# A nanobody against a nuclear transport factor 2 family protein, mutation by mutation

The target, a nuclear transport factor 2 family protein from Gammaproteobacteria: MEHTLIQAVIDAEQQLRSAMVCSNIETLHDLLADELIFINHLGHRVSKQEDIALHQSGLLSITSIALSGMQVHAYGDCGLVHVNADITANYQGAESNGCFAFSRVWLKKGQKVQVISAQSTPVVA

The starting binder, a nanobody: QLQLVESGGGLVQAGGSMRLSCAASRNIDDFVVGWHRQAPGKQRELVAKILGTGTYYADSVKGRFTISRDNTKNTVYLQMNSLKVEDTAVYYCAAVDMESILLYWGQGTQVTVSS

In silico complex, binder last:
């Protein structure tokens, strides 16, 4: 049970990364819970609908996400993830880079896992 | 917060021109600003976007539409030339704050191109 949940969360993390880079709206709908609250790097609360709308807008272009230091722990039906992400984005020829420490809670919902809570913190060099 | 108000929509004959305006409630110099449209029964699509002097256009509008900005008026424009019936849609202004990565939408303005 816990080993299967941990592997499902690890796989879902890679799908989330790919969906964000590719702006795959259908996959984002599948991975993000309707009740999701994401607290971004400036402390703003962002819903699933707001996060998907940002990707769907085409105004944000994430060119790469490099994950490092991923730790996954299982607590019942929840998978807790801590991971660093080096994110590169392009805004009309201007490149923006940042490193963020993410905390995500994945919840098992039937045969899939969804993010129900997430927070990012800037990693200052 | 940021408020975006679109204006300039209406009815126009095919082959005609129209200019849309998106007025922002405050300075948007460092925002990515885009025009989107949603035709009946279709998904909302990005038409054009601007950041600084950099612009992007969807293939369906290249050479016909021009996005521009007037920073003294906090306004972004969409000049639409050689309009086609398939350009009929509700046009929305959108902006992303580059610092917070928050998305703001206007309420939209109807553009109807008649044959």
């Amino acid at each position: 049970m816990e080993h299967t949940l941990i592997q499902a969360v690890i796989d879902a993390e890679q799908q989330l990364r790919s969906a964000m880079v590719c702006s795959n709206i259908e996959t984002l709908h599948d991975l993000l819970a309707d009740e999701l609250i994401f607290i971004n790097h400036l402390g703003h609360r962002v819903s699933k609908q707001e996060d998907i709308a940002l990707h769907q807008s085409g105004l944000l272009s994430i060119t790469s996400i490099a994950l490092s230091g991923m730790q996954v722990h299982a607590y019942g039906d929840c998978g807790l993830v801590h991971v660093n992400a080096d994110i590169t984005a392009n805004y009309q020829g201007a490149e923006s880079n940042g490193c963020f420490a993410f905390s995500r809670v994945w919840l098992k919902k039937g045969q899939k896992v969804q993010v129900i809570s997430a927070q990012s913190t800037p990693v200052v060099a | 917060q940021l408020q975006l108000v679109e204006s300039g929509g209406g009815l126009v004959q095919a082959g005609g021109s129209m200019r849309l305006s998106c007025a922002a409630s405050r300075n948007i110099d460092d925002f990515v600003v885009g025009w989107h449209r949603q035709a009946p029964g279709k998904q909302r699509e990005l038409v054009a976007k601007i950041l600084g002097t950099g612009t992007y256009y969807a293939d369906s509008v290249k050479g016909r539409f021009t996005i521009s900005r007037d920073n003294t008026k906090n306004t972004v424009y969409l000049q639409m030339n050689s309009l086609k019936v398939e350009d009929t849609a509700v046009y929305y202004c959108a902006a992303v704050d580059m610092e917070s990565i928050l998305l703001y939408w206007g309420q939209g303005t109807q553009v109807t191109v008649s044959s």

Numbering is sequential along each chain and follows no antibody scheme. Every structure and outcome was computed, with a prediction model's score for the interface standing in for laboratory measurement.

The site on the target had three parts. The first ran from helical Ala53, Leu54 and Ser57 into loop residues Gly58 and Leu59, and met the nanobody's framework and all three of its binding loops, CDR1 to CDR3. The second, target Asn40, His41, Leu42 and His44, lay against CDR3. The third, target Tyr91 to Ala94, lay near CDR2.

Each variant was compared with the best design at that point, called the parent sequence. Residues below belong to the nanobody unless assigned to the target.

## Variant 1: Ala94Leu

With leucine in place of Ala94, the variant was far inferior to the starting sequence by the score. The alanine, at the base of CDR3, had only grazed target Leu59, and the variant could not be placed confidently on the target. There may have been too little room for a larger side chain.

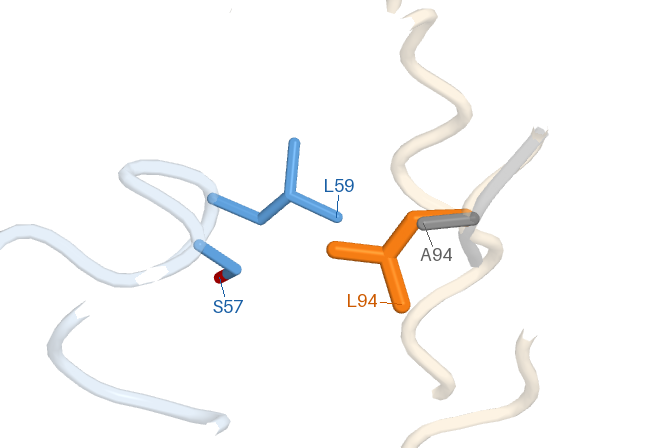
Leucine in place of Ala94, overlaid on the parent pose near target Ser57 and Leu59, with the old side chain gray, the new one orange and target residues blue. The close-ups each come from a single predicted structure, whose polar contacts are dashed; only those that persist from model to model count as bonds in the text.

## Variant 2: Gly34Tyr, Met98Tyr

Tyrosines in place of Gly34 and Met98 gave a much inferior score. Gly34 in CDR1 had brushed target Leu59, while Met98 in CDR3 had rested on target Tyr91. No reliable pose emerged. Either ring could have crowded a space previously occupied by bare backbone or a flexible chain.

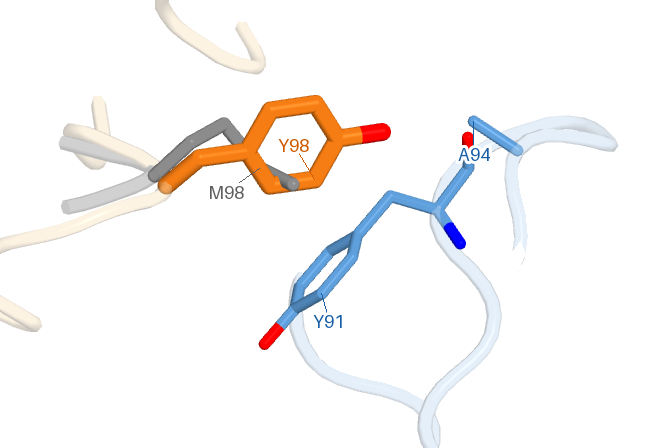
Tyrosine in place of Met98, overlaid on the parent pose beside target Tyr91 and Ala94.

## Variant 3: Leu51Glu, Met98Glu, Glu99Tyr, Ser100Lys

This variant had glutamates in place of Leu51 and Met98, tyrosine in place of Glu99 and lysine in place of Ser100, and its score was greatly inferior. Leu51 and Met98 had both leaned on target Tyr91, and the backbones of Glu99 and Ser100 had hydrogen-bonded to target His41 and Asn40, respectively. The new arrangement was uncertain, though burying two carboxylates against an aromatic ring would plausibly be costly.

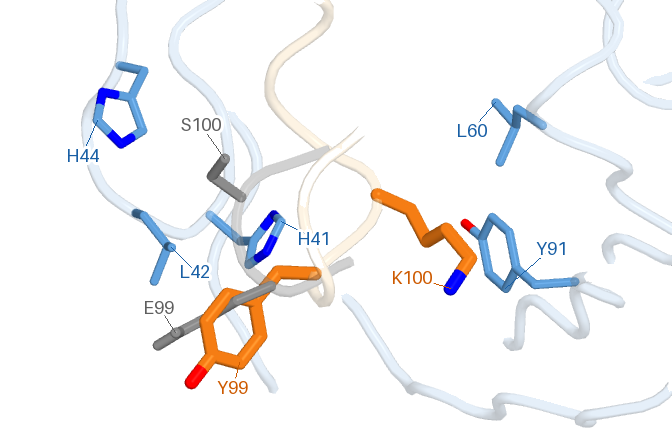
Tyrosine in place of Glu99 and lysine in place of Ser100, overlaid on the parent pose near target His41, Leu42 and His44.

## Variant 4: Glu99Asp, Ser100Thr, Ile101Phe, Leu102Ala

Aspartate in place of Glu99, threonine in place of Ser100, phenylalanine in place of Ile101 and alanine in place of Leu102 proved far inferior by the score. Besides its backbone hydrogen bonds, this CDR3 stretch had covered target Leu42, Leu54 and His44. With no dependable model of the complex, the loss could not be traced to one mutation.

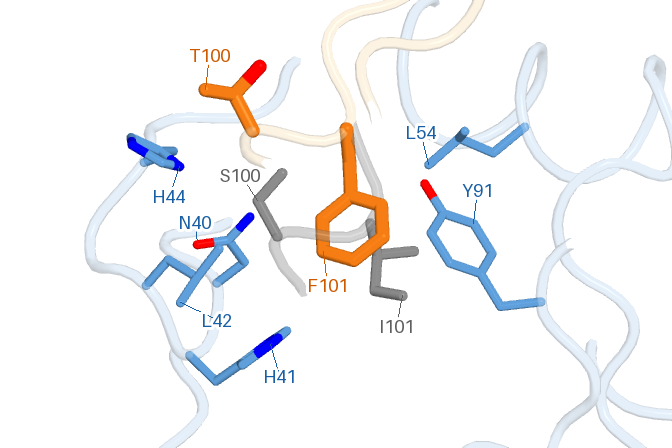
Phenylalanine in place of Ile101 and threonine in place of Ser100, with target Asn40, His41 and Leu54.

## Variant 5: Leu51Ser, Ile101Tyr

Serine in place of Leu51, with tyrosine in place of Ile101, was superior by the score, and this variant became the parent sequence. Position 51 gave up its packing against target Tyr91 and only skimmed target Gln92. Position 101 traded target Leu54 for target His41 and Leu60. The ring's longer reach may have outweighed the lost CDR2 contact, but neither mutation was tested alone.

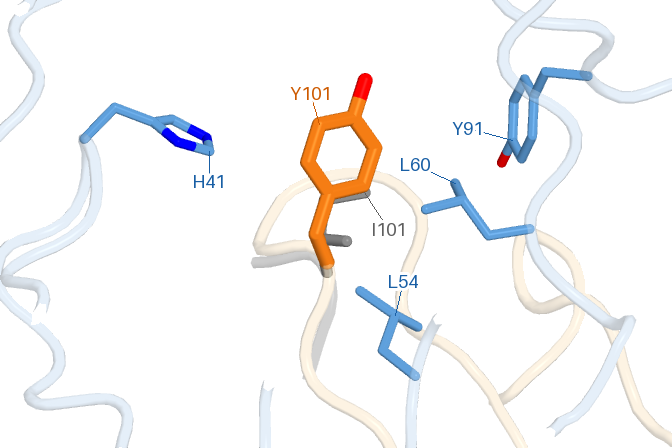
Tyrosine in place of Ile101, among target His41, Leu54, Leu60 and Tyr91.

## Variant 6: Leu103His

Histidine in place of Leu103 was far inferior to the new parent sequence by the score. The leucine had sat against the target helix at Ala53, Leu54 and Ser57, whereas the variant found no convincing position. A flat, polar ring was probably a poor match for this largely nonpolar patch.

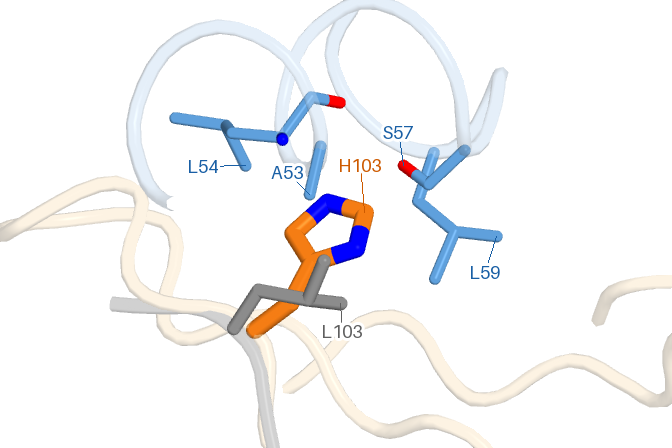
Histidine in place of Leu103, overlaid on the parent pose at target Ala53, Leu54 and Ser57.

## Variant 7: Asp30Ser, Val32Ala, Gly34Arg, Thr53Val

Combining serine in place of Asp30, alanine in place of Val32, arginine in place of Gly34 and valine in place of Thr53 produced a greatly inferior score. Asp30 had lacked a steady contact, and Thr53 had just reached target Gln92 and Ala94. Val32 and, lightly, Gly34 had met target Leu59. The pose was unresolved, but trimming one neighbor of that leucine while giving another a long, charged side chain could have spoiled the fit.

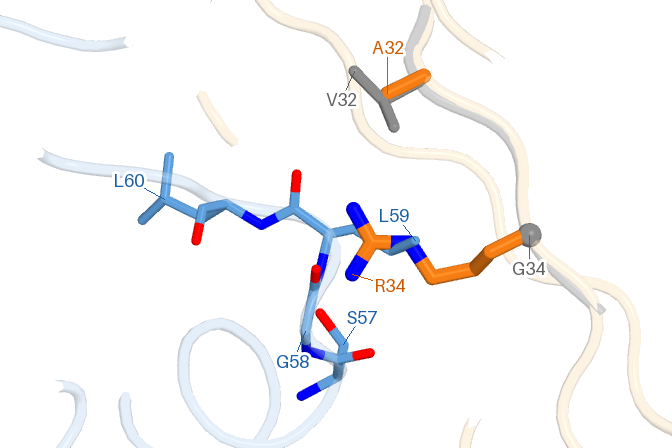
Arginine in place of Gly34 and alanine in place of Val32, overlaid on the parent pose along target Ser57 to Leu60.

## Variant 8: Ala94Ile, Ser100Thr, Tyr101Leu, Leu102Val

With isoleucine in place of Ala94, threonine in place of Ser100, leucine in place of Tyr101 and valine in place of Leu102, the score was much inferior. Thr100 kept the backbone hydrogen bond to target Asn40, but Leu101 only grazed target Leu54, and Val102 hardly reached target His44. Ile94 pressed against target Leu59, while framework His36 shifted its packing from that leucine to target Ser57. One added contact thus came with looser packing elsewhere in CDR3, which may explain the decline.

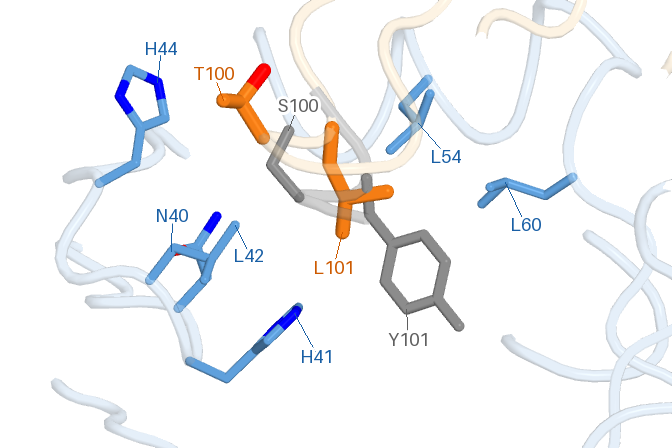
Threonine in place of Ser100 and leucine in place of Tyr101, with target Asn40, His41, Leu54 and Leu60.

## Variant 9: Glu99Tyr, Leu102Asp

Tyrosine in place of Glu99 and aspartate in place of Leu102 left the design far inferior by the score. Glu99 had contacted target His41 and Leu42, and Leu102 had lain against target His44. The prediction did not settle on a complex. A short, charged aspartate would be a poor substitute for leucine's nonpolar surface, although the tyrosine may also have contributed.

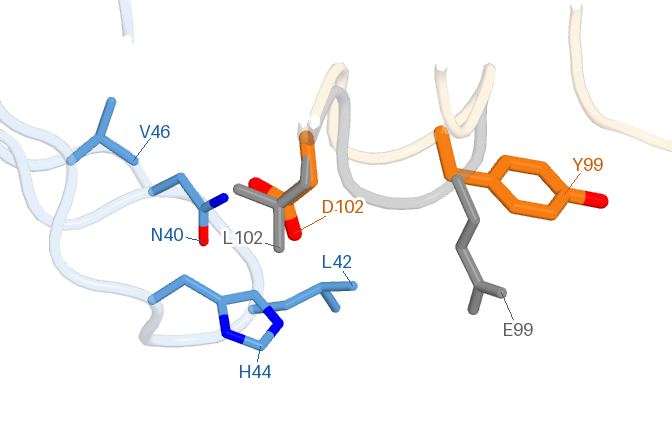
Tyrosine in place of Glu99 and aspartate in place of Leu102, overlaid on the parent pose near target Leu42, His44 and Val46.

## Variant 10: Leu102Phe, Leu103Val

A variant with phenylalanine in place of Leu102 and valine in place of Leu103 was greatly inferior by the score. The leucines had covered target His44 and the target helix, and no trustworthy pose was found without them. Both replacements were hydrophobic, suggesting that size and shape mattered at one or both positions.

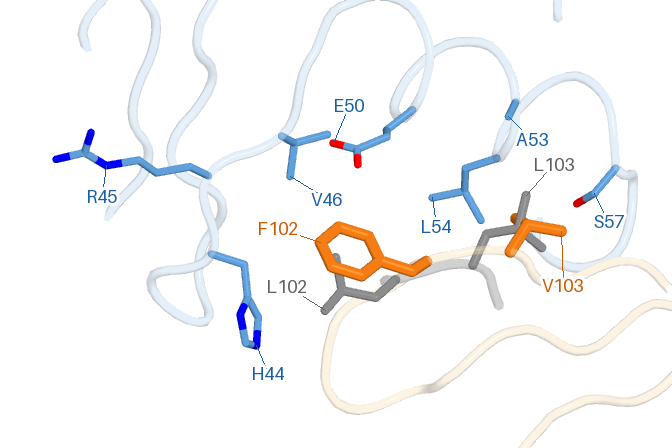
Phenylalanine in place of Leu102 and valine in place of Leu103, with target His44, Ala53, Leu54 and Ser57.

## Variant 11: Lys49Trp

For tryptophan in place of Lys49, the score was far inferior. This CDR2 lysine had hydrogen-bonded to the backbone of target Gly58 and lain against target Leu59. The variant's placement was uncertain, but a rigid indole seemed unlikely to do both jobs of a slender chain tipped with an amine.

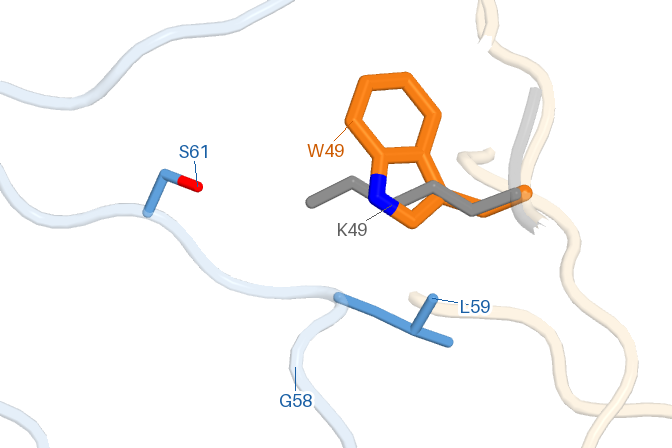
Tryptophan in place of Lys49, overlaid on the parent pose by target Gly58, Leu59 and Ser61.

## Variant 12: Asp29Asn, Phe31Tyr, Val32Leu, Lys49Glu

Asparagine in place of Asp29, tyrosine in place of Phe31, leucine in place of Val32 and glutamate in place of Lys49 together gave a much inferior score. The first two positions had made no lasting contact, while the others had flanked target Leu59. No credible pose resulted. Glutamate's carboxylate cannot donate a hydrogen bond to the backbone of target Gly58, which offered one possible cause.

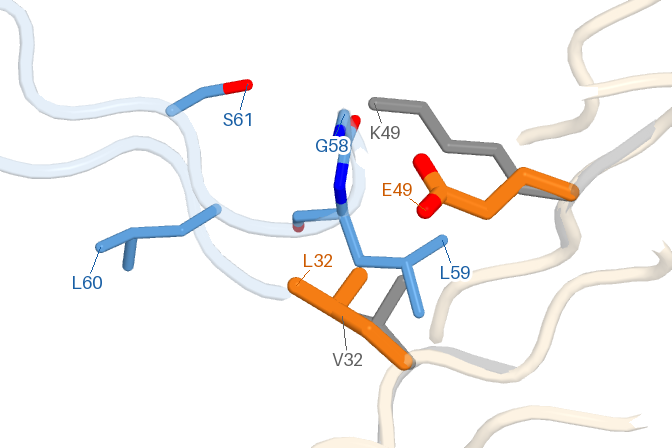
Glutamate in place of Lys49 and leucine in place of Val32, overlaid on the parent pose along target Gly58 to Ser61.

## Variant 13: Asp30Asn, Ser51Tyr, Gly54Arg, Tyr101Leu

With asparagine in place of Asp30, tyrosine in place of Ser51, arginine in place of Gly54 and leucine in place of Tyr101, the score was about level, and the parent sequence was kept. Tyr51 rested on target Tyr91. Arg54, where glycine had made no steady contact, lay along target Gln92 and Gly93 and hydrogen-bonded to the former's backbone. Asn30 stayed off the interface, and Leu101 only brushed target Leu54 and Leu60. Gains in CDR2 may have been offset by looser packing in CDR3.

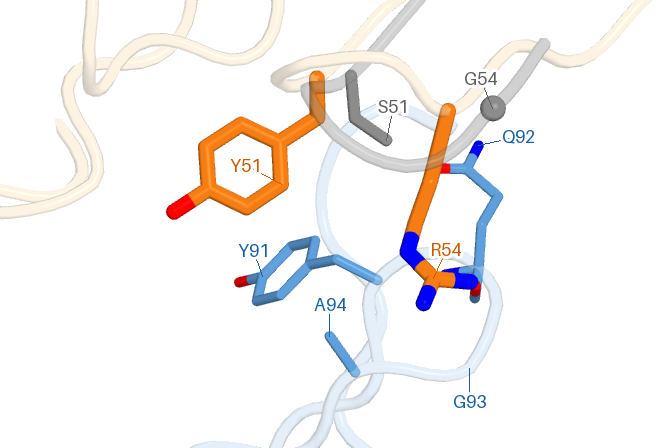
Arginine in place of Gly54 and tyrosine in place of Ser51, beside target Tyr91 to Ala94.

## Variant 14: Ser51Leu, Gly54Arg, Tyr56Gly, Tyr101Leu

With leucine in place of Ser51, arginine in place of Gly54, glycine in place of Tyr56 and leucine in place of Tyr101, the score was superior, and all four mutations were carried forward. Leu51 regained target Tyr91. Arg54 again covered target Gln92 and Gly93, now bonding to the latter's backbone, and Gly56 lightly met target Gln92. Position 101 kept target His41 and exchanged target Leu60 for Tyr91.

Variant 13 had also carried Arg54 and Leu101, so that pair did not guarantee a gain. Leucine at 51, or removal of the ring at 56, may have let both loops settle around target Tyr91.

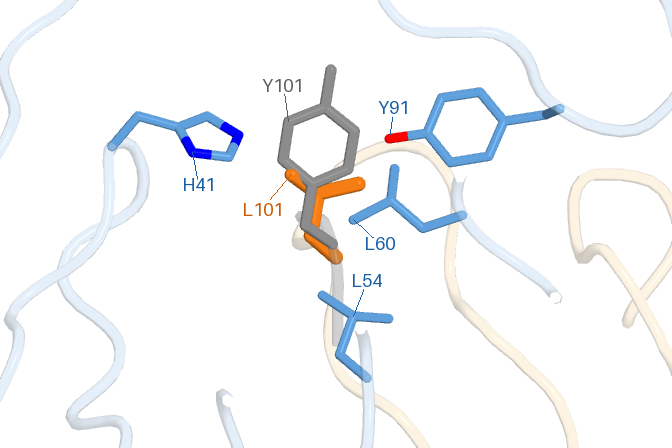
Leucine in place of Tyr101, among target His41, Leu54, Leu60 and Tyr91.

## Variant 15: Gly52Lys, Leu101Gly

Lysine in place of Gly52, with glycine in place of Leu101, was far inferior to the updated parent sequence by the score. Gly52 had lacked a regular partner, whereas Leu101 had bridged target His41 and Tyr91. The complex could not be modelled with confidence. Glycine would remove that bridge and loosen CDR3, while the lysine might have distorted CDR2.

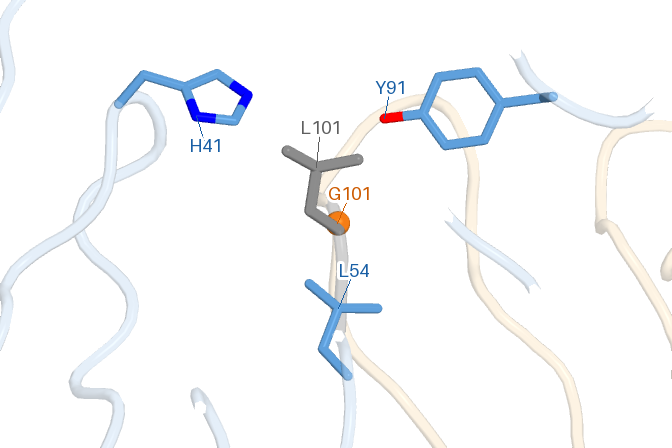
Glycine in place of Leu101, overlaid on the parent pose near target His41, Leu54 and Tyr91.

## Variant 16: Leu103Glu

Glutamate in place of Leu103 yielded a greatly inferior score. The leucine had still been packed against target Ala53, Leu54 and Ser57, and the variant had no well-defined pose. As with histidine, the likely cost was taking a polar group out of water to face a mostly nonpolar surface.

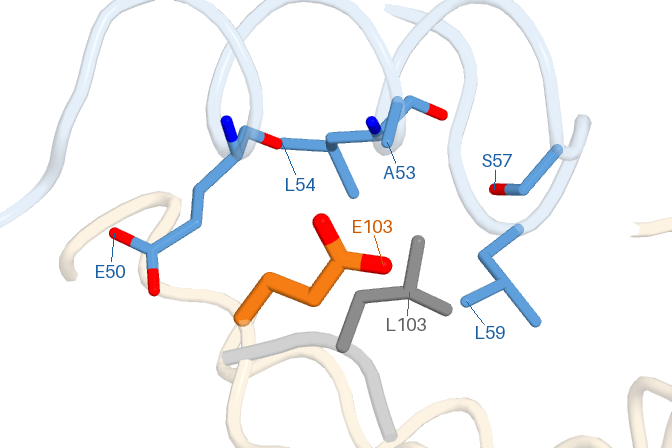
Glutamate in place of Leu103, with target Glu50, Ala53, Leu54 and Ser57.

## Variant 17: Asp30Asn

Asparagine in place of Asp30 was superior by the score and entered the parent sequence. Neither residue made a steady contact with the target, so the contacts did not explain the gain. Removing a negative charge might have affected the shape of CDR1 or longer-range electrostatics.

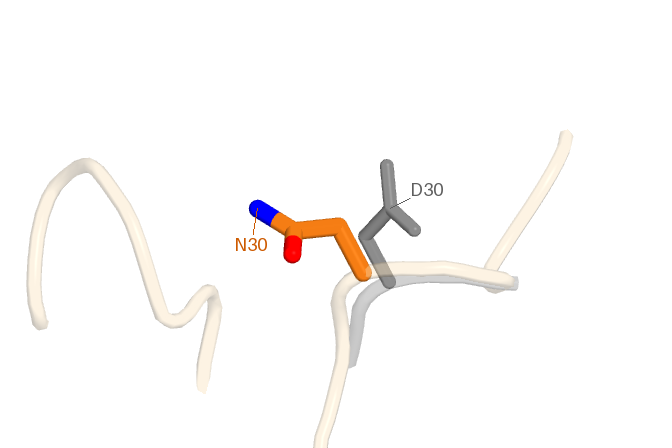
Asparagine in place of Asp30, with no target residue near enough to be drawn.

## Variant 18: Gly34Val, Glu99Ile, Leu101Thr, Leu103Met

Valine in place of Gly34, isoleucine in place of Glu99, threonine in place of Leu101 and methionine in place of Leu103 made the design much inferior by the score. The replaced residues had reached all three parts of the site, including target Leu59, His41, Tyr91 and the helix. The new pose was too uncertain to show which mutation mattered.

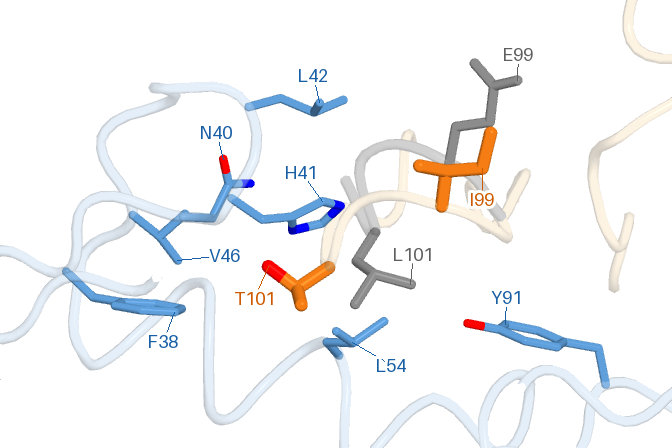
Threonine in place of Leu101 and isoleucine in place of Glu99, overlaid on the parent pose near target His41, Leu42 and Tyr91.

## The resulting design

The best design overall was variant 17: QLQLVESGGGLVQAGGSMRLSCAASRNIDNFVVGWHRQAPGKQRELVAKILGTRTGYADSVKGRFTISRDNTKNTVYLQMNSLKVEDTAVYYCAAVDMESLLLYWGQGTQVTVSS

It differed from the start by asparagine in place of Asp30, arginine in place of Gly54, glycine in place of Tyr56 and leucine in place of Ile101, position 51 having returned to leucine. It was far superior to the start by the score, and its interface was predicted with moderate confidence.

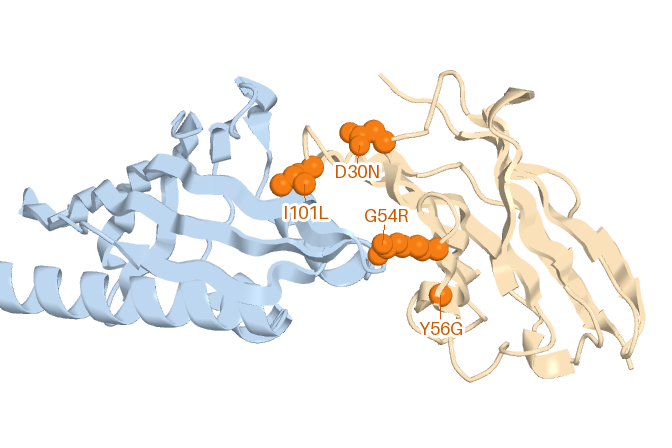
The whole final complex, with the target pale blue, the nanobody pale orange and side chains that differ from the start as orange spheres.

## What this target wants from a binder

At the target helix and the loop after it, the predictions favored close, mostly nonpolar packing. Leu103 covered the helix, Val32 and Val96 met target Leu59, and Leu46 met target Gly58. His36 and Lys49 added hydrogen bonds to the target backbone. Every variant that replaced Leu103 or Lys49, or enlarged Gly34 or Ala94, was predicted to be far inferior, although Gly34 was never changed alone.

Along target Asn40 to His44, they favored backbone hydrogen bonds from positions 99 and 100, leucine at 102, and a sizeable side chain at 101 that reached target His41. Tyrosine or leucine served there, depending on the accompanying residues.

Around target Tyr91 to Gly93, they favored nonpolar Leu51, Met98 and Leu101 against the ring, in combination with Arg54, Gly56 and a backbone hydrogen bond from Thr55 to target Gln92. Away from the contacts, asparagine was preferred to aspartate at 30. The models argued against added bulk beside target Leu59, polar side chains at 103, and rewriting several CDR3 residues at once.